# Side-chain swaps in a nanobody against a PqqD family chaperone

The target was a lasso peptide biosynthesis PqqD family chaperone from Streptomyces.

Target sequence: MTPLMAEQVSVVETEYGMVLLDERTGEYWQLTPSASTIVARLRDGGGVEEAVVALTRAFDVNEETARRDTLALVERLVQLQVMTR

Starting nanobody, numbered sequentially: EVQLVESGGGLVQPGGSLTLSCAASGSTSGINNMAWYRQAPGKKRELVAGINREGSPLYMDSVKGRFTISRDNAKNSVYLQMNSLRAEDTAVYYCAAGVWERWFVDLQYWGQGTLVTVSS

Predicted complex (target, then binder):
Amino acid sequence: MTPLMAEQVSVVETEYGMVLLDERTGEYWQLTPSASTIVARLRDGGGVEEAVVALTRAFDVNEETARRDTLALVERLVQLQVMTR
Amino acid sequence: EVQLVESGGGLVQPGGSLTLSCAASGSTSGINNMAWYRQAPGKKRELVAGINREGSPLYMDSVKGRFTISRDNAKNSVYLQMNSLRAEDTAVYYCAAGVWERWFVDLQYWGQGTLVTVSS
């Protein structure tokens, strides 16, 4: 199942990184570089495996760690209602 | 625990200026992003401007060019300079502060608000 950005959430590129803005509530989150990489791939229609590949290429991290981190971030963003499953 | 206290709200004429201040106290060493929100009667609360620890600002289009956010990390304070005020800027203004979690800064501390009224 591919997670999707919630409809009310905008992705804003800023000079200090990617920001997620919930336009319904006004809450926003500045992402780490690794979280930004994950969200960028998932927003573009990629799945978890594409995000894992992107992480291993952009950071010094193995696939097992990258997959664990990707799944943990998705779970956290679903809890915040920023993503849906 | 972090406490945020806003000040500087008041009544001002259209075209006027006002400076809001927000002071953080308590366990402030972990604060990263700070922000100003506002809520007009009958409307949802909306982001006005944010600023990270390094001082880089983010402005919503409705205030860009008129409002300036700044911070003084030594005083654990954030400021909002509001110029060229309009009636639609009338709202309760809230200060917010966030800390880094694993993946992002999460705004979890909020002040009680300070009222800004722009009226003849």

Every structure and binding outcome described here came from computation, not from experiment.

## 1. Asn33Leu/Gly50Tyr

With Asn33Leu in CDR1 and Gly50Tyr in CDR2, predicted binding was weaker than for the starting design. The binder's Asn33 had hydrogen-bonded to target Gln30, while Gly50 grazed target Tyr28. The variant could not be placed reliably, but leucine's side chain cannot form that bond, and tyrosine may have been too bulky beside Tyr28.

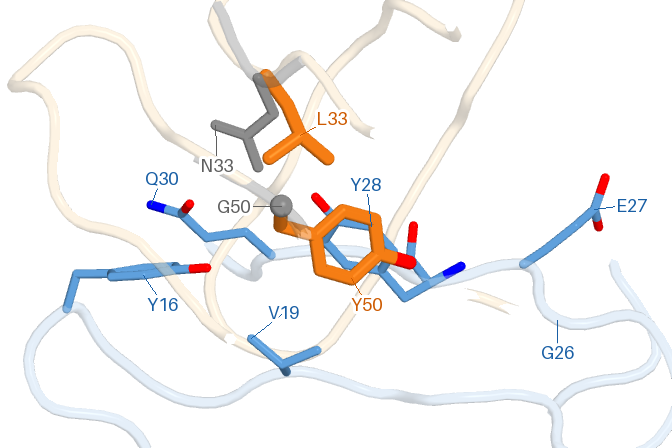
Asn33Leu/Gly50Tyr laid onto the earlier pose, with old side chains in gray, new ones in orange and target residues, including Tyr16, Tyr28 and Gln30, in blue. Here and below, any dashes link polar atoms that lie close in one sampled model; some don't hold up in repeat predictions, and the text doesn't count them.

## 2. Asn52Leu/Trp100Arg

Asn52Leu in CDR2 and Trp100Arg in CDR3 ranked worse than the start. Asn52 had rested against target Tyr16, and Trp100 had covered target Gln30, Leu31 and Thr32. No dependable pose emerged, though a flexible, charged arginine was plausibly a poor substitute for that broad ring.

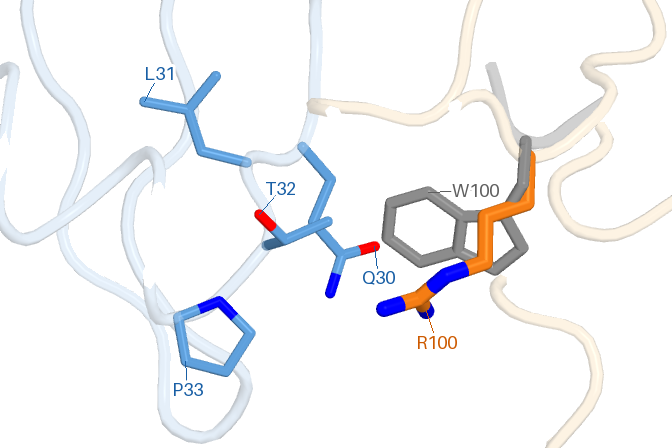
Trp100Arg beside target Gln30, Leu31, Thr32 and Pro33.

## 3. Asn52Ile/Leu58Ser

The CDR2 swaps Asn52Ile/Leu58Ser sent computed binding down sharply. Both original residues had leaned on Tyr16, in a target loop. A small, polar serine may have left that ring poorly covered, but the new pose was uncertain and neither swap was tested alone.

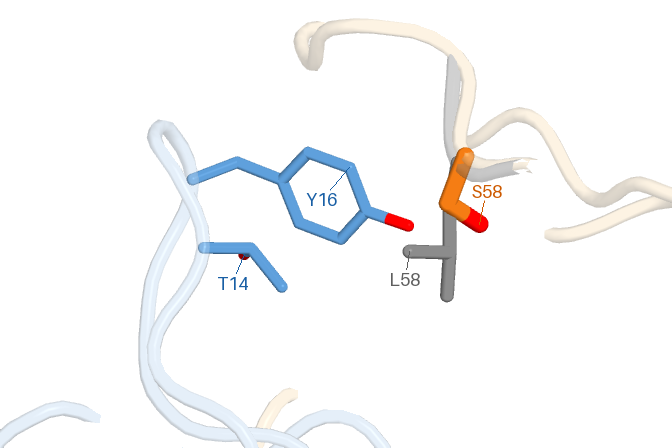
Leu58Ser overlaid on the earlier pose, near target Thr14 and Tyr16.

## 4. Trp103Val/Leu107Lys

After Trp103Val/Leu107Lys in CDR3, predicted affinity decreased greatly. Trp103 had shared a backbone hydrogen bond with target Thr32 and nestled against Ala35, Asp69 and Leu73 on the target's helices. Leu107 had touched target Tyr28. The new contacts could not be established, but valine probably filled too little space, while lysine put a charge where a hydrophobic contact had been.

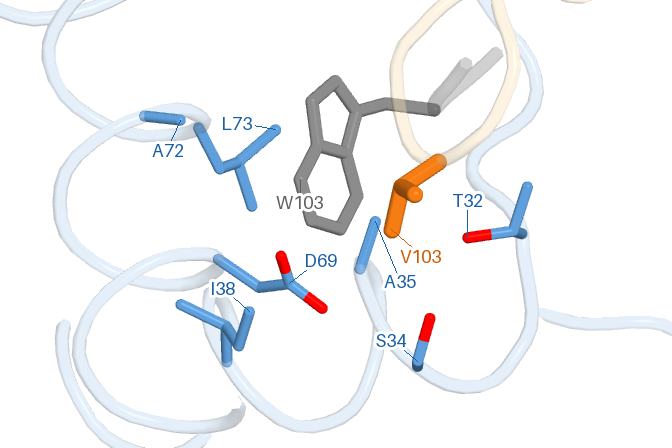
Trp103Val among target Thr32, Ala35, Asp69 and Leu73.

## 5. Ala35Phe/Glu101Gln

Pairing Ala35Phe in CDR1 with Glu101Gln in CDR3 made predicted binding much weaker. The binder's Ala35 had sat against target Tyr28, whereas Glu101 had no consistent partner. Crowding from the much larger phenylalanine was a reasonable suspect, although there was no trustworthy pose to confirm it.

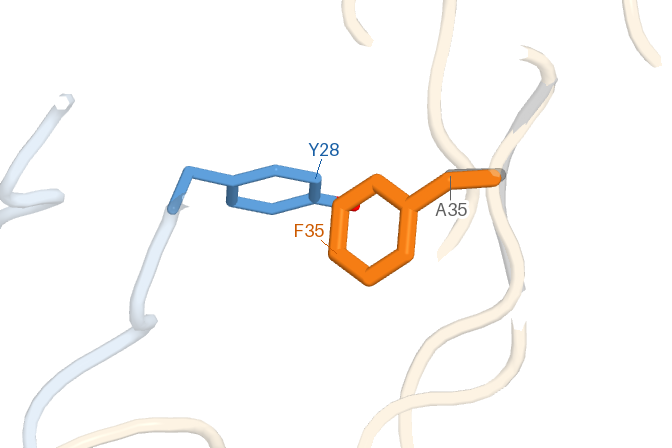
Ala35Phe superimposed on the earlier pose, next to target Tyr28.

## 6. Ser56Ile/Trp103Ile

Ser56Ile in CDR2 and Trp103Ile in CDR3 ranked far worse, so the start remained the working design. Ser56 had contacted target Tyr16, and the variant's placement was again unresolved. As in variant 4, a short branched side chain probably could not span the helical surface that tryptophan had covered.

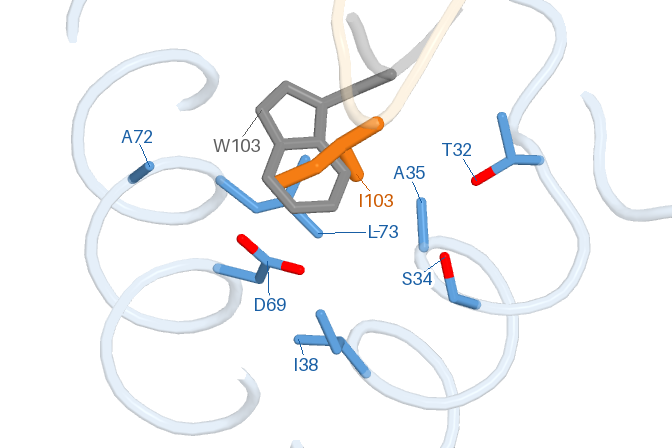
Trp103Ile with target Thr32, Ala35, Asp69 and Leu73.

## 7. Ser56Tyr/Val105Ser

With Ser56Tyr in CDR2 and Val105Ser in CDR3, predicted binding was stronger, and this became the working design. Tyr56 kept the contact with target Tyr16, perhaps benefiting from a larger, aromatic surface. Ser105 preserved valine's backbone hydrogen bond to Gln30, on a target strand.

Nearby, the binder's Asn32 took over from Asn33 in bonding to Gln30. Asn33 and the backbone of Met34 engaged target Tyr28, while Asn52 lost its packing against target Tyr16. Either swap could have driven the gain.

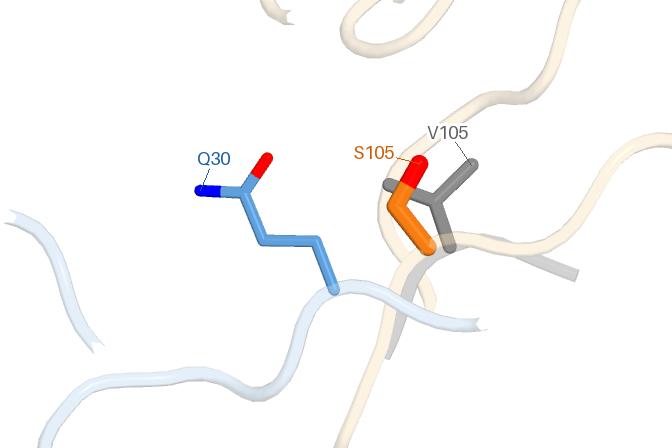
Val105Ser alongside target Gln30.

## 8. Glu101Tyr/Arg102Ser

Glu101Tyr/Arg102Ser in CDR3 brought computed binding far below that of the new working design. Arg102 had formed a salt bridge with target Asp69, but serine only brushed target Thr32. Glu101 had been at the edge of the interface, and tyrosine found no lasting partner. The lost charge pair was the likelier cause, and a new contact between Trp103 and target Ala72 did not compensate.

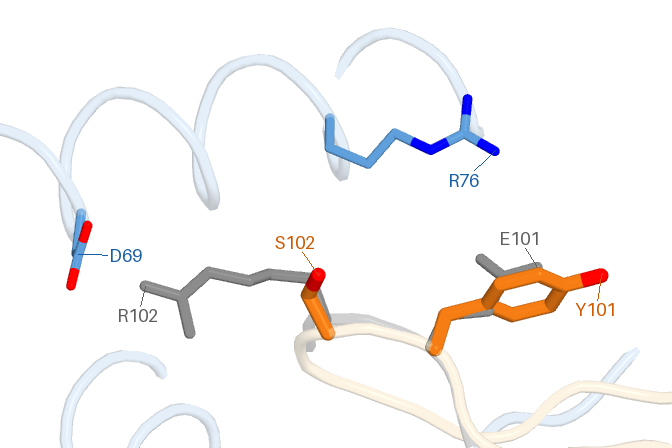
Glu101Tyr/Arg102Ser near target Asp69 and Arg76.

## 9. Glu54Ile/Ser105Thr

When Glu54Ile in CDR2 was combined with Ser105Thr in CDR3, predicted affinity decreased steeply. Isoleucine gave up glutamate's contact with target Tyr16. Thr105 held the backbone bond to target Gln30, but the binder's Asn32 lost its hydrogen bond to that glutamine and Asn52 lost its packing there. These losses apparently outweighed a new salt bridge from Glu101 to target Arg76.

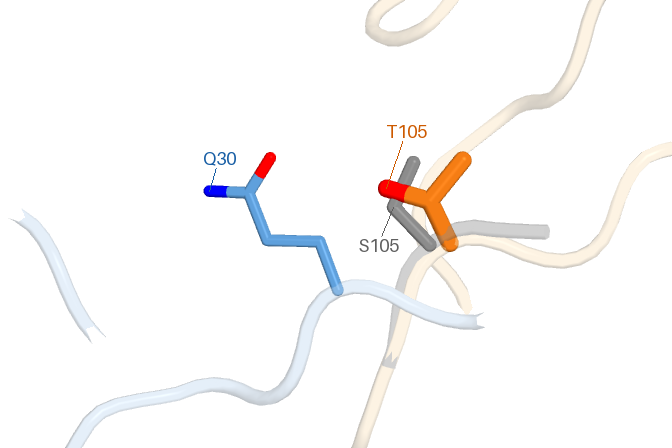
Ser105Thr next to target Gln30.

## 10. Gly30Ser/Asp106Lys

Gly30Ser in CDR1 and Asp106Lys in CDR3 ranked better, and both were carried forward. Binder position 30 had no regular target contact before or after, and Lys106 lay against target Trp29 as aspartate had. Lysine's long, positively charged side chain may suit an aromatic ring better.

Glu101 also gained a salt bridge to target Arg76, while Met34 lost its bond to target Tyr28 and Asn52 its hold on target Gln30. This mixed exchange left the cause unclear.

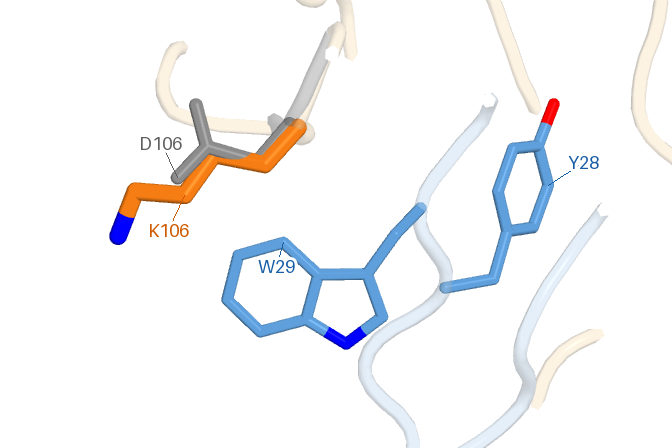
Asp106Lys beside target Tyr28 and Trp29.

## 11. Gly50Ser/Phe104Tyr

With Gly50Ser in CDR2 and Phe104Tyr in CDR3, computed binding went up, and both joined the working design. Where glycine had hardly reached target Tyr28, serine pressed against it and formed a hydrogen bond. Tyr104 retained phenylalanine's contacts with target Trp29, Leu31, Arg76 and Leu80, although the binder's Glu101 lost its salt bridge. Together with variant 1, this suggested room for a small polar group at position 50, without isolating its effect.

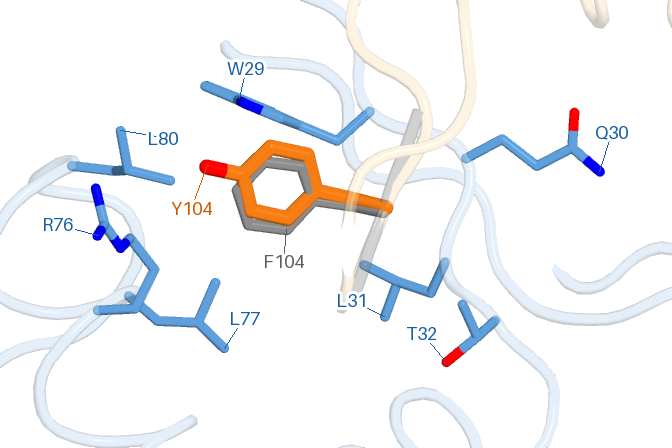
Phe104Tyr among target Trp29, Leu31, Arg76 and Leu80.

## 12. Tyr56Val/Trp103Ile

Tyr56Val in CDR2 and Trp103Ile in CDR3 left predicted binding much weaker than the working design's. Val56 still touched target Tyr16 but no longer reached Glu15. Ile103 kept a backbone bond to target Thr32 and contact with Leu73, yet lost Ala35 and Asp69. The neighboring Tyr104 also slipped off target Leu31. The smaller side chains seemed unable to cover what the rings had.

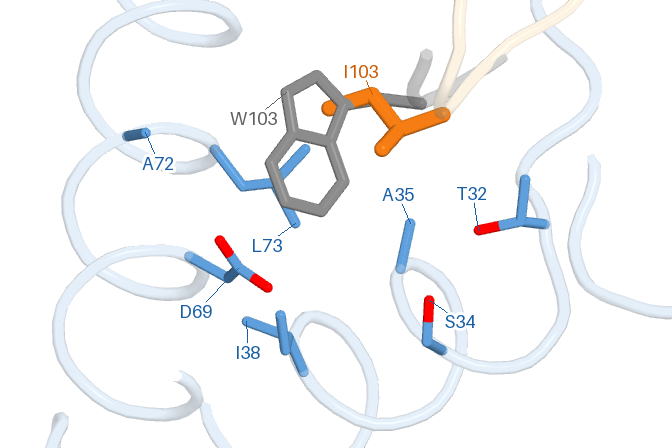
Trp103Ile surrounded by target Thr32, Ala35, Asp69 and Leu73.

## 13. Glu54Ser/Ser105Thr

Glu54Ser in CDR2 and Ser105Thr in CDR3 ranked worse. Neither residue at position 54 engaged the target consistently. Thr105 added packing and a hydrogen bond at target Gln30, but Asn32's bond to that residue disappeared, as did Ser50's bond to target Tyr28 and Lys106's contact with target Trp29. As in variant 9, threonine's extra methyl group may have unsettled its surroundings.

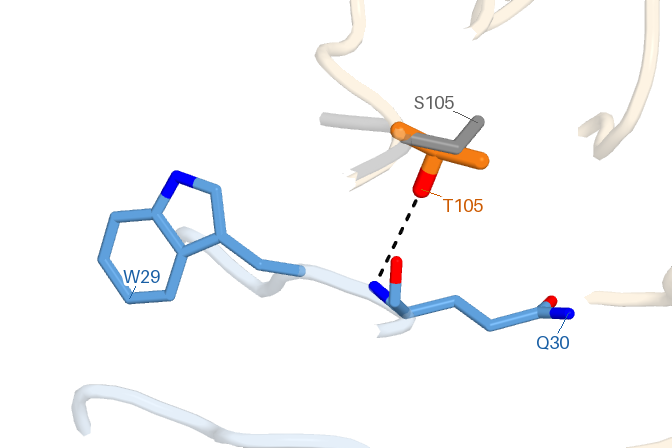
Ser105Thr with target Trp29 and Gln30.

## 14. Asn33Asp/Asn52Arg

Asn33Asp in CDR1 and Asn52Arg in CDR2 left predicted affinity essentially unchanged and were not kept. Both asparagines had made only glancing contacts. Asp33 hydrogen-bonded to target Tyr28, while Arg52 bonded to the backbone of target Tyr16 and lay against Gln30. The binder's Glu101 regained its salt bridge, but Ser50 lost its bond to target Tyr28. That loss, plus the cost of stripping water from charged groups, may have cancelled the gains.

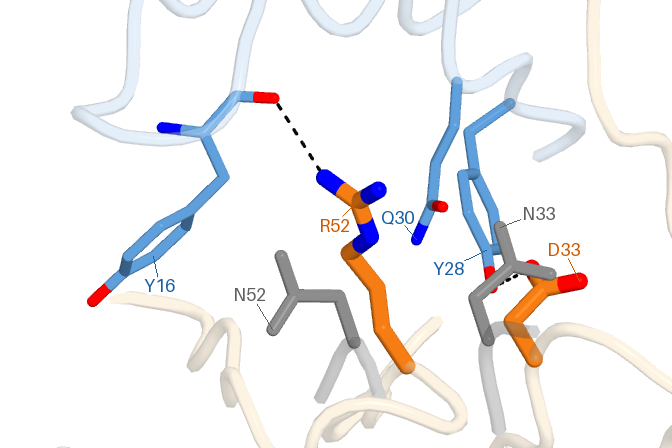
Asn33Asp/Asn52Arg near target Tyr16, Tyr28 and Gln30.

## 15. Tyr104Leu/Lys106Gln

After the CDR3 swaps Tyr104Leu/Lys106Gln, computed binding went down. Leu104 kept target Trp29 but lost Leu31, Arg76 and Leu80. Gln106 stayed on target Trp29 and added a hydrogen bond to Arg76. New polar contacts here and elsewhere apparently could not replace a ring bridging the target's strand and helix.

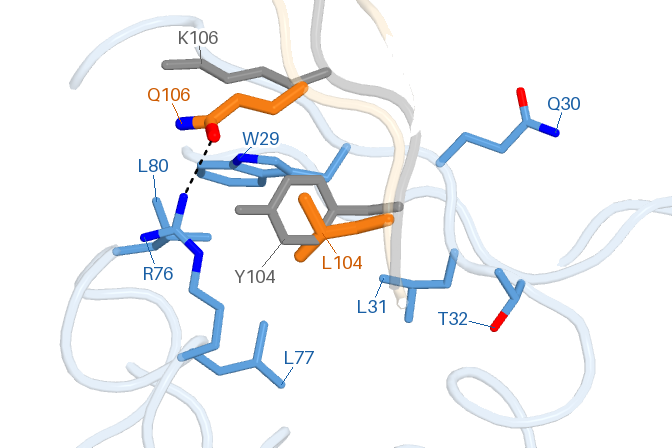
Tyr104Leu/Lys106Gln beside target Trp29, Leu31, Arg76 and Leu80.

## 16. Asn33Val/Leu58Trp

Asn33Val in CDR1 and Leu58Trp in CDR2 ranked far worse. Both original residues had only skimmed the target, whereas Val33 settled against target Tyr28 and Trp58 against target Val12. The contacts did not explain the drop.

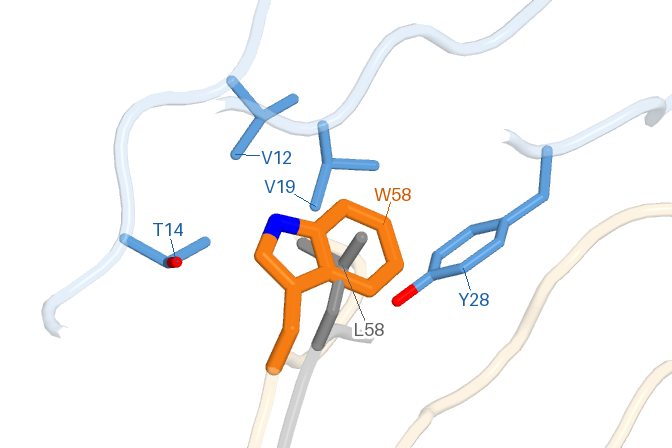
Leu58Trp near target Val12, Thr14, Val19 and Tyr28.

## The final design and what the predictions favored

Variant 11 was the best overall and ranked far better than the start. It carried Gly30Ser/Gly50Ser/Ser56Tyr/Phe104Tyr/Val105Ser/Asp106Lys, and its interface was predicted with confidence.

Final sequence: EVQLVESGGGLVQPGGSLTLSCAASGSTSSINNMAWYRQAPGKKRELVASINREGYPLYMDSVKGRFTISRDNAKNSVYLQMNSLRAEDTAVYYCAAGVWERWYSKLQYWGQGTLVTVSS

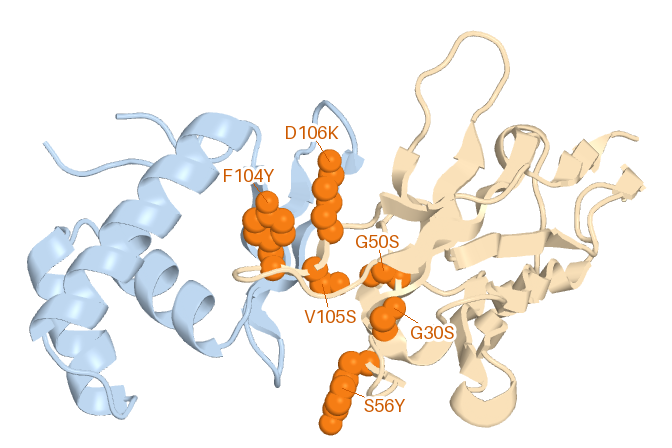
The final complex, with the target in pale blue, the binder in pale orange and side chains that differ from the start as orange spheres.

Because swaps came in pairs, preferences at single positions remained inferences. CDR3 carried most of the interface, and there the predictions favored large aromatics: Trp100 over target Gln30 to Thr32, Trp103 against the helices, and Tyr104 between strand and helix. They also favored a positive Arg102 opposite target Asp69, a small Ser105 pairing with the backbone of target Gln30, Lys106 on target Trp29, and a hydrophobic Leu107 on target Tyr28.

Outside CDR3, the preferred binder had small residues, Ala35 and Ser50, near target Tyr28, and an aromatic Tyr56 against target Glu15 and Tyr16. Its Asn32 and framework residues Tyr37, Leu47 and Met60 completed the interface.

The predictions argued against replacing the CDR3 rings with nonaromatic side chains, removing the charge at binder position 102, putting threonine at 105 or a hydrophobic residue at 33, and adding large rings at 35, 50 or 58.